Designing a nanobody against small ribosomal subunit protein bS6

The target is small ribosomal subunit protein bS6 from Spirochaetaceae, or possibly one domain of it: MRTYEAACVFKAEEEKYQASREEVLKVLKELGAESIKEHDMAVRTLAYQIEGELQAHYLVFEFKMDPASAHQIEDRVKYFDDLLRILVTRQDD

The starting nanobody, numbered sequentially along its chain, is: DVQLQASGGGSVQAGGSLRLSCVASQNNAFRDRAGWYRQVPGSQRERVALILFDMTDYAGSVEGRFTISRDNAKNSIYLQMNNLKPEDSAVYYCRADGGDSYWGQGTQVTVSS

The predicted pose of the binder on its target:
Amino acid sequence: MRTYEAACVFKAEEEKYQASREEVLKVLKELGAESIKEHDMAVRTLAYQIEGELQAHYLVFEFKMDPASAHQIEDRVKYFDDLLRILVTRQDD
Amino acid sequence: DVQLQASGGGSVQAGGSLRLSCVASQNNAFRDRAGWYRQVPGSQRERVALILFDMTDYAGSVEGRFTISRDNAKNSIYLQMNNLKPEDSAVYYCRADGGDSYWGQGTQVTVSS
């Protein structure tokens, strides 16, 4: 088990944000994430449009997960329409 | 692998300023994510500044005093630290993007009252 962050950029509309947040959270749990913490960075104005959006909701999940499973996260969520960007990084050595 | 070199630490009086630098060995090391963290011995690392894509964010304790910046041409990030306080004393670490980023080696900041 290692510590990871999943930095997520969601569409800003509240219902879309909440639904897509729950979808990502479900994938994290299915892949065996433990000790999940959320760091809500709120809606921010984008410097450049992402898929036609001028604003986005930034959220960072922090969790513990087996490295092999953590490497699957981005592939498991890549077709979520309301998730504009994701970056998974390991936070411990 | 990406190697990170943090520098610019030192001793300064309270109210003073320091500028930290972090240079990465690989191009585009700071494209998607970059950050500065600090640690006092015996405590967990605390994130003080973050670039996430094009958004910046700061810990409440440093907001308004610290500014993170990125220079892709120099493959570097910086932390401008103004109005330093004794509680800012710590080892400061930089962090690049990508899943396999290394922590920088850290640079000591000591603020005397």
């Amino acid at each position: 088990m290692r510590t990871y962050e999943a930095a997520c950029v969601f569409k800003a509309e509240e219902e879309k944000y909440q639904a897509s947040r729950e979808e990502v959270l479900k994938v994290l749990k299915e892949l065996g994430a433990e000790s999940i913490k959320e760091h809500d960075m709120a809606v921010r104005t984008l410097a450049y449009q992402i898929e036609g959006e001028l604003q986005a909701h930034y959220l960072v999940f922090e969790f513990k997960m087996d490295p092999a499973s953590a490497h699957q996260i981005e592939d498991r969520v890549k077709y979520f329409d309301d998730l504009l960007r994701i970056l998974v990084t390991r936070q411990d050595d | 692998d990406v190697q990170l070199q943090a520098s610019g630490g030192g001793s300064v009086q309270a109210g003073g300023s320091l500028r930290l630098s972090c240079v990465a060995s690989q191009n585009n090391a700071f494209r998607d994510r970059a950050g500065w963290y600090r640690q006092v011995p015996g405590s967990q690392r605390e994130r003080v500044a973050l670039i996430l894509f094009d958004m910046t964010d700061y810990a409440g304790s440093v907001e308004g005093r610290f500014t993170i910046s990125r220079d892709n041409a120099k493959n570097s990030i910086y932390l401008q630290m103004n109005n330093l306080k004794p509680e800012d004393s710590a080892v400061y670490y930089c962090r690049a993007d990508g899943g396999d980023s290394y922590w920088g080696q850290g640079t000591q900041v000591t603020v005397s009252s």

Every structure and change in binding described here comes from computation, not from experiment.

The starting design has no reliably modelled position on the target, so its CDR2 residue L50 has no known partner. Which way does binding move with L to F at position 50?

Result: Downward; predicted binding deteriorates, and the starting design remains the current lead. The variant cannot be placed reliably either, so no contacts explain the difference.

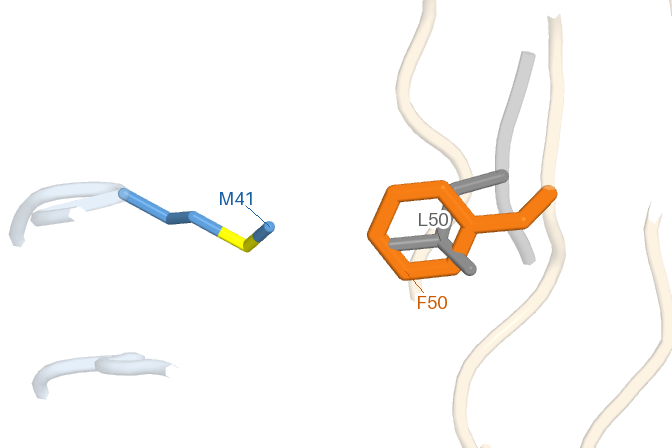
L to F at position 50 near target M41, with the old side chain gray, the new one orange and target residues blue. Each close-up shows one of several predicted models, with close polar atoms joined by dashes; some don't hold up in repeat predictions, and the text doesn't count them.

Would you expect D to S at position 54 in CDR2, together with G to T at position 98 in CDR3, to destabilise the complex? Neither original residue has established contacts.

Result: No, the complex is predicted to be greatly stabilised, and this variant becomes the current lead. Binder S54 rests against target Y48 and hydrogen bonds to the backbones of A47 and Y48, while its own backbone bonds to target Y58. Binder T98 makes no lasting contact. Serine seems well suited to this target loop, but the paired substitutions share the credit.

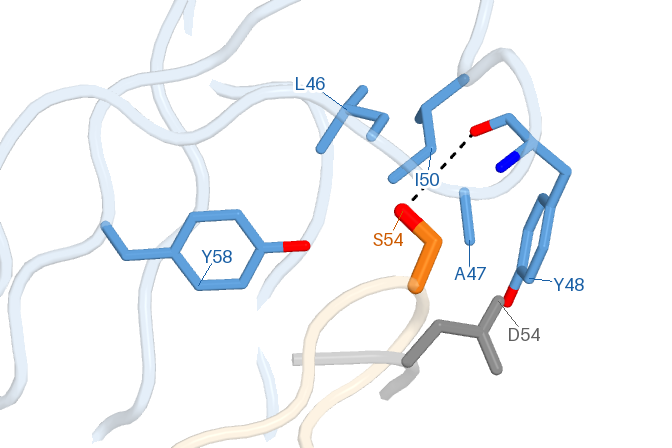
D to S at position 54, with target L46, A47, Y48, I50 and Y58.

Suppose the current lead acquires S to T at position 54, replacing the serine that bonds to target A47, Y48 and Y58. Where does binding go?

Result: Sharply downward, most likely, so serine stays. T54 still touches target Y48 and bonds to Y58, but the hydrogen bonds to the loop backbone disappear, as does the one from binder L52 to target Y58. Threonine keeps the hydroxyl, so its extra methyl group probably prevents a close fit.

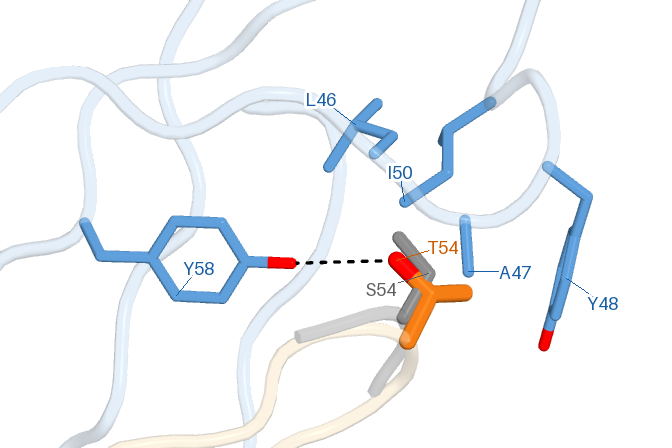
S to T at position 54, with target L46, A47, Y48, I50 and Y58.

In CDR1, binder R33 forms a salt bridge with target E5 and lies against L87. True or false: with R to S at position 33, the binder no longer binds as well as the current lead?

Result: False; it is predicted to bind better and becomes the current lead. S33 only grazes target L87, and binder D32 now packs there. Removing the long arginine may let CDR1 settle against this strand, outweighing the lost salt bridge.

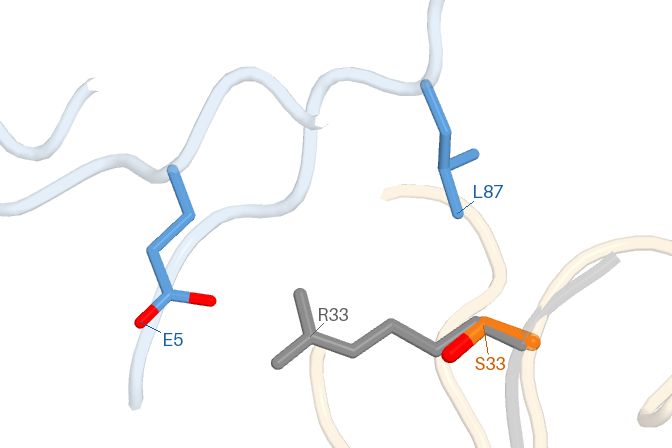
R to S at position 33, with target E5 and L87.

Binder D97 in CDR3 sits against target T89. For the variant with D to H at position 97, in which direction does binding change?

Result: Downward; computed binding deteriorates, and aspartate is kept. H97 touches target L87 as well as T89, but binder G99 and S101 lose their hydrogen bonds to the backbone of target R90. The larger ring plausibly nudges CDR3 out of alignment.

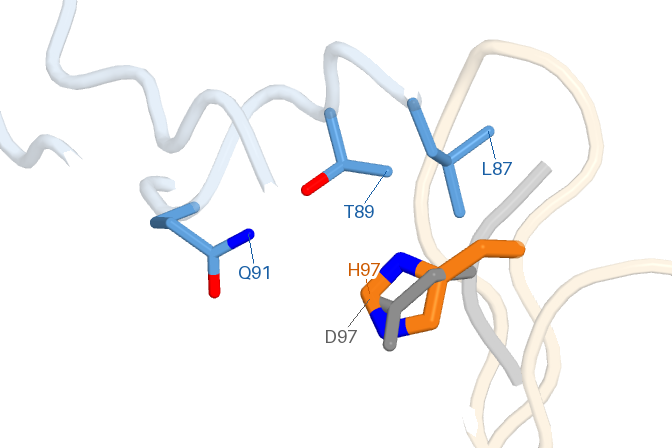
D to H at position 97, with target L87, T89 and Q91.

Binder D32 packs against the hydrophobic target residue L87. Would you expect D to V at position 32 to destabilise the complex?

Result: Yes, a large destabilisation is predicted, and the substitution is dropped. V32 also packs against target L87, so the contacts do not explain the loss. Aspartate may support the shape of CDR1 in a way that branched, nonpolar valine cannot.

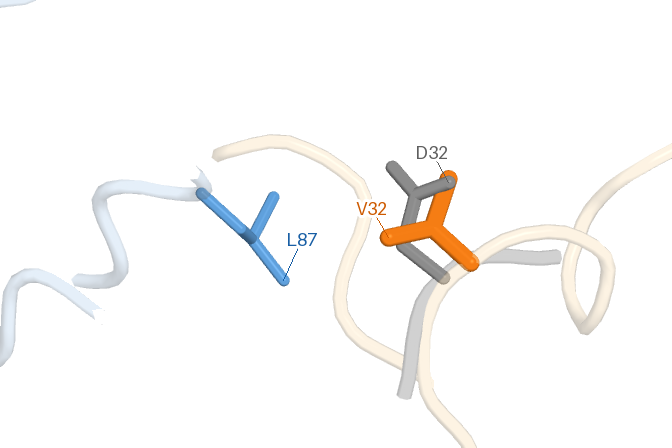
D to V at position 32, with target L87.

In the current lead, S54 nestles among target L46, Y48 and I50 and hydrogen bonds to A47, Y48 and Y58. If it reverts, S to D at position 54, which way does binding move?

Result: Downward, most likely, so serine stays. D54 touches and bonds to target Y48 but gives up the other partners. Binder L52 loses its bond to target Y58, although the backbone of binder T56 gains one to target R44. This isolates a benefit of serine, probably because a larger, charged group fits poorly against the loop backbone.

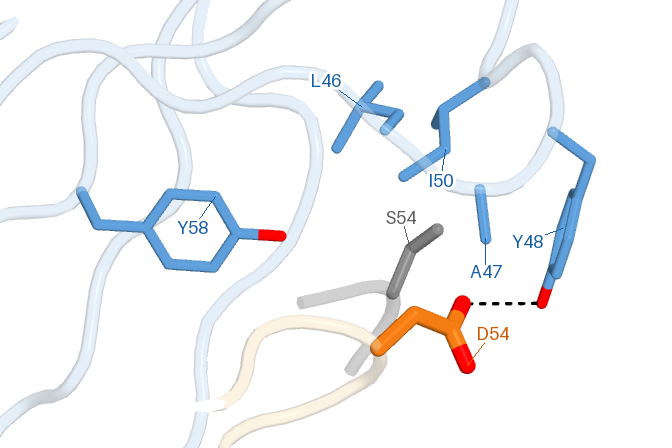
S to D at position 54, with target L46, A47, Y48, I50 and Y58.

Binder S101 in CDR3 hydrogen bonds to the backbone of target R90. True or false: with S to G at position 101, the binder no longer matches the current lead?

Result: True, it is predicted to bind less well and is set aside. G101 has no persistent contact, and the bonds from binder R95 to target Q91 and binder G99 to target R90 also go. Losing the hydroxyl and adding flexibility may loosen this stretch of CDR3.

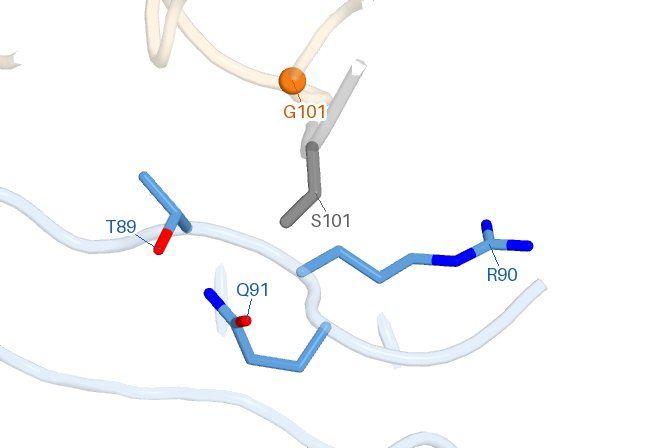
S to G at position 101, with target T89, R90 and Q91.

Binder S54 holds the target loop around Y48, while binder D100 forms a salt bridge with target R90. Which way does binding change when S to D at position 54 is combined with D to Y at position 100?

Result: Downward; modelled binding deteriorates, and neither substitution is kept. D54 merely brushes target Y58, and Y100 lies against target R90. Binder L52 again loses its bond to target Y58, while binder T56 bonds to target R44 and binder R95 pairs with target E5. Aspartate at 54 is unfavorable alone, so the effect of tyrosine is unclear.

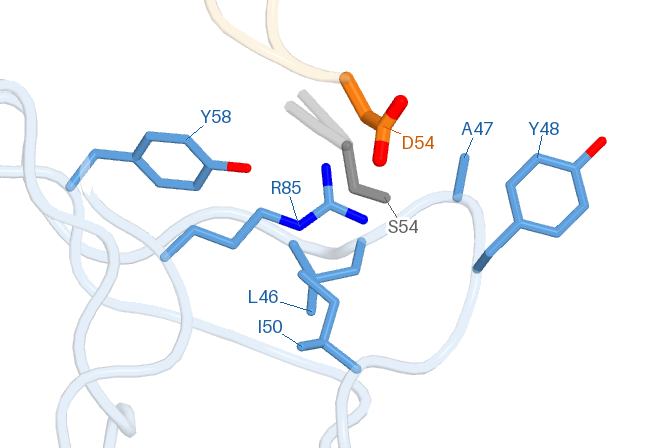
S to D at position 54, with target L46, A47, Y48, I50, Y58 and R85.

Binder F53 in CDR2 packs against target V9, R85, I86 and L87. Would you expect F to E at position 53 to destabilise the complex?

Result: Yes, severely, according to the prediction, so phenylalanine stays. The variant no longer has a dependable position on the target. The ring probably anchors the binder on this largely hydrophobic patch, where a carboxylate would be costly to bury, even near target R85.

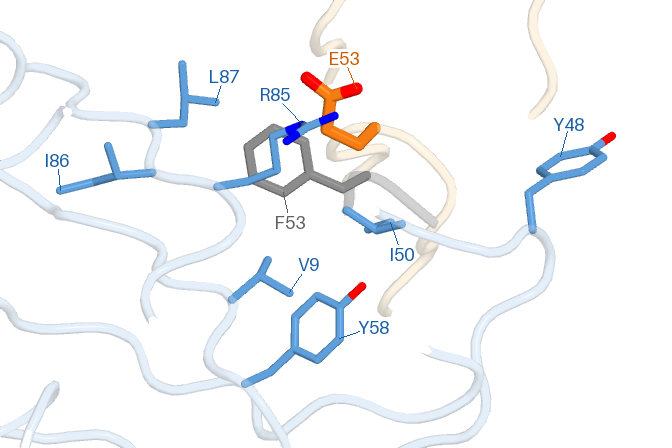
F to E at position 53, with target V9, Y48, I50, Y58, R85, I86 and L87.

Binder R95 in CDR3 hydrogen bonds to target Q91. If the current lead acquires R to M at position 95, where does binding go?

Result: Far downward, most likely, and arginine is retained. M95 finds no steady partner, and binder G99 and S101 lose their backbone pairing with target R90. Methionine is long but lacks arginine's hydrogen bond donors, which may help hold CDR3 in place.

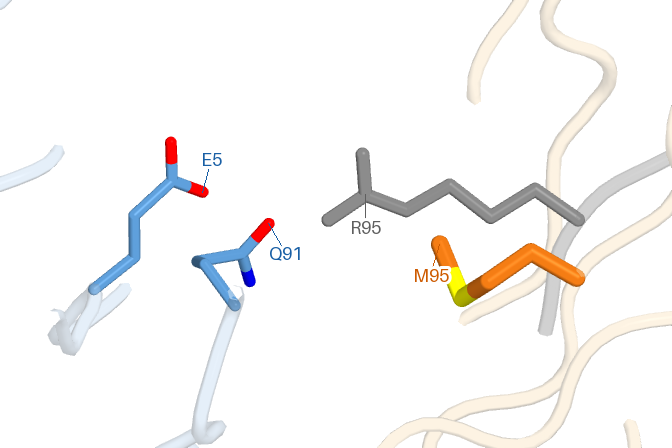
R to M at position 95, with target E5 and Q91.

Binder D100 makes a salt bridge with target R90. True or false: with D to V at position 100, the binder falls behind the current lead?

Result: False; it is predicted to bind about as well, and the lead is unchanged. V100 only skims target T89 and R90, and binder S101 loses its bonds to the R90 backbone. The salt bridge appears dispensable, perhaps because water competes for these charges.

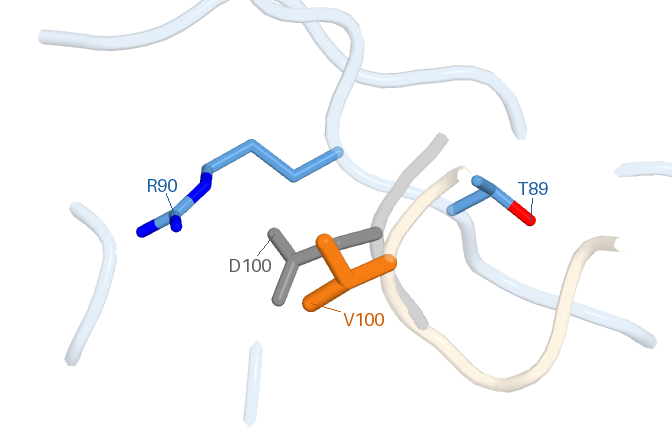
D to V at position 100, with target T89 and R90.

Binder L52 in CDR2 packs against target A7 and Y58, and its backbone bonds to Y58. For L to F at position 52, what is the direction of any change in binding?

Result: Downward; predicted binding deteriorates greatly, so leucine stays. The binder can no longer be placed with confidence. Both side chains are hydrophobic, which suggests that the space beside target A7 cannot take a broad, rigid ring.

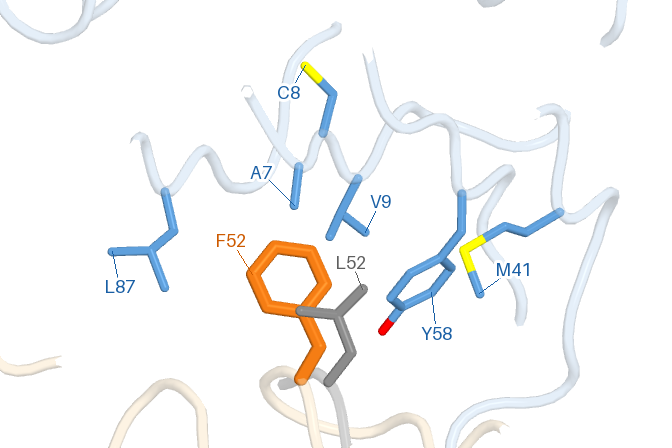
L to F at position 52, with target A7, C8, V9, M41, Y58 and L87.

Would you expect D to R at position 100, reversing the charge of the residue paired with target R90, to destabilise the complex?

Result: No, the complex is likely stabilised, and this variant becomes the current lead. R100 packs against target R90 despite their like charges. Binder R95 gains a salt bridge with target E5, while binder S101 loses its side-chain bond to the R90 backbone. Arginines can stack their flat ends, which may offer packing that short valine cannot, although the new salt bridge could also contribute.

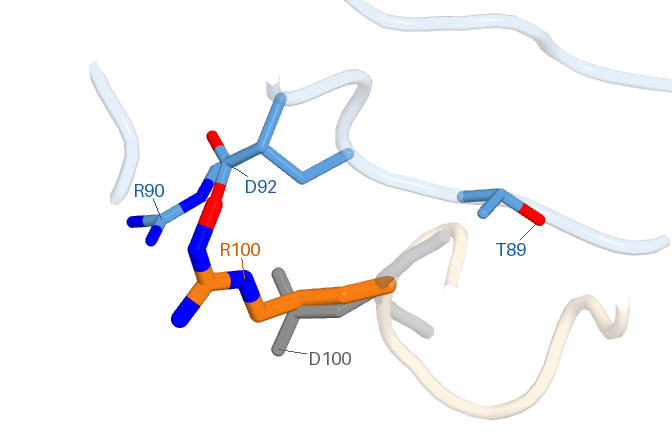
D to R at position 100, with target T89, R90 and D92.

Binder G99 pairs backbone to backbone with target R90. If the current lead acquires G to A at position 99, which way does binding move?

Result: Upward, most likely, making this variant the current lead. A99 keeps the pairing, and the backbone of binder T98 gains a bond to target T89. Binder R95 loses its salt bridge with target E5, binder S101 its backbone bond to target R90, and binder D57 its contact with target M41. Alanine may stiffen CDR3 in a shape that suits the target strand.

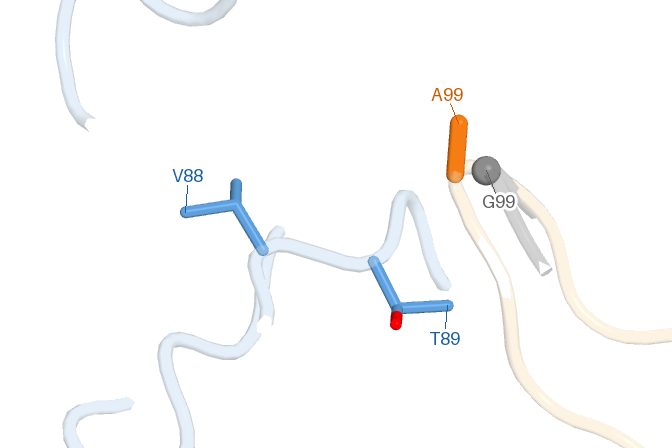
G to A at position 99, with target V88 and T89.

Binder S101 now only brushes target T89, R90 and Q91. True or false: with S to D at position 101, the binder binds less well than the current lead?

Result: True, it is predicted to bind far less well, so serine stays. D101 lightly touches target H71 and R90, and the binder shifts. Binder R47 pairs with target E5, and binder D57 regains target M41. However, binder D32 leaves target L87, and binder S54, though now resting on target A47, loses a hydrogen bond to it and its contact with L46. Since glycine also fares worse, this position may need a small, neutral, polar side chain.

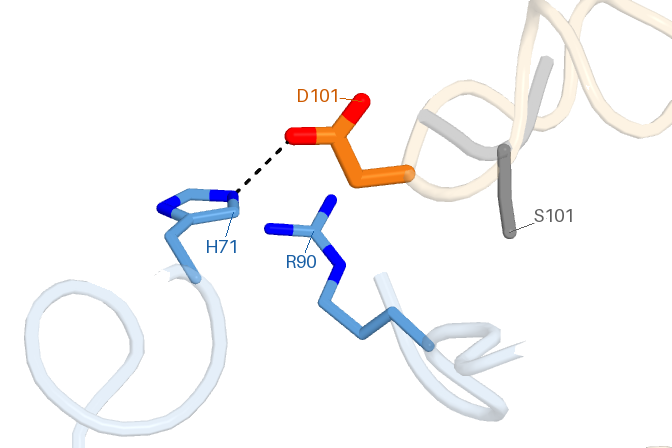
S to D at position 101, with target H71 and R90 and the earlier binder overlaid on the variant.

The backbone of binder T98 hydrogen bonds to target T89. Which way does binding change with T to Y at position 98?

Result: Downward; computed binding deteriorates greatly, and threonine is kept. Y98 makes no lasting contact, and binder A99 and R100 both lose hold of target R90, although binder D57 regains target M41. The bulky ring probably disturbs the course of CDR3 along the strand.

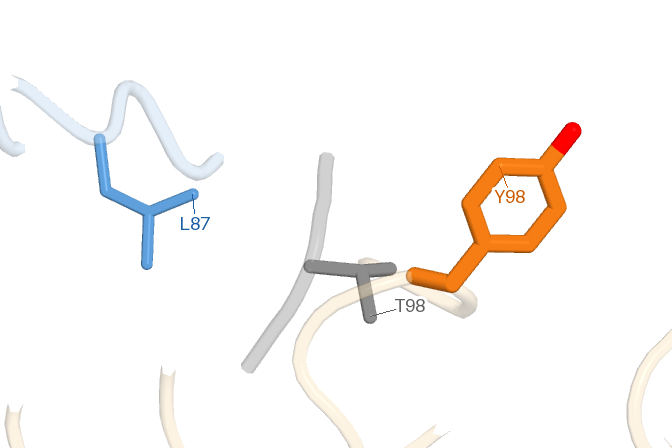
T to Y at position 98, with target L87.

The best design overall carries S33, S54, T98, A99 and R100. It has a confidently modelled interface and is predicted to bind far better than the start: DVQLQASGGGSVQAGGSLRLSCVASQNNAFRDSAGWYRQVPGSQRERVALILFSMTDYAGSVEGRFTISRDNAKNSIYLQMNNLKPEDSAVYYCRADTARSYWGQGTQVTVSS

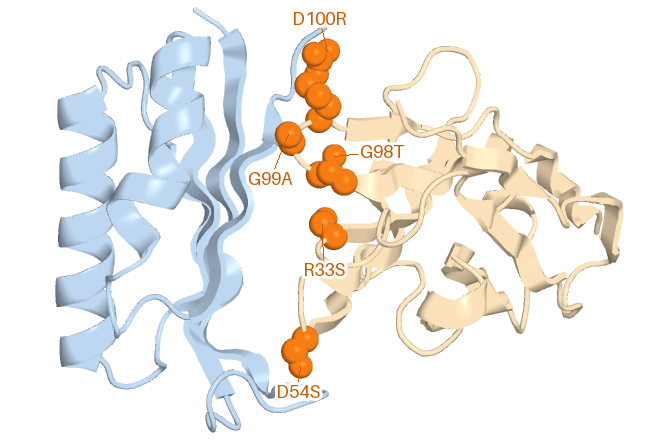
The whole final complex, with the target pale blue, the binder pale orange and side chains that differ from the start as orange spheres.

The predictions favor a closely fitted CDR2: leucine at 52 against target A7 and Y58, phenylalanine at 53 on target V9 and R85 to L87, and serine at 54 bonding to the target backbone at A47 and Y48. Binder M55, against target M41, R44 and Y58, and binder D57, paired with target R44, extend this surface but are untested. In CDR1, they favor aspartate at 32 beside target L87 and small serine at 33.

Along target T89 to Q91, the predictions favor a CDR3 that keeps its backbone hydrogen bonds, with arginine at 95, aspartate at 97, compact threonine and alanine at 98 and 99, arginine at 100 and serine at 101. They disfavor extra bulk at 52, 54, 97 and 98, negative charge at 53, 54 and 101, nonpolar replacements at 32 and 95, and glycine at 101. Close fit and backbone bonding appear to matter more here than preserving every salt bridge.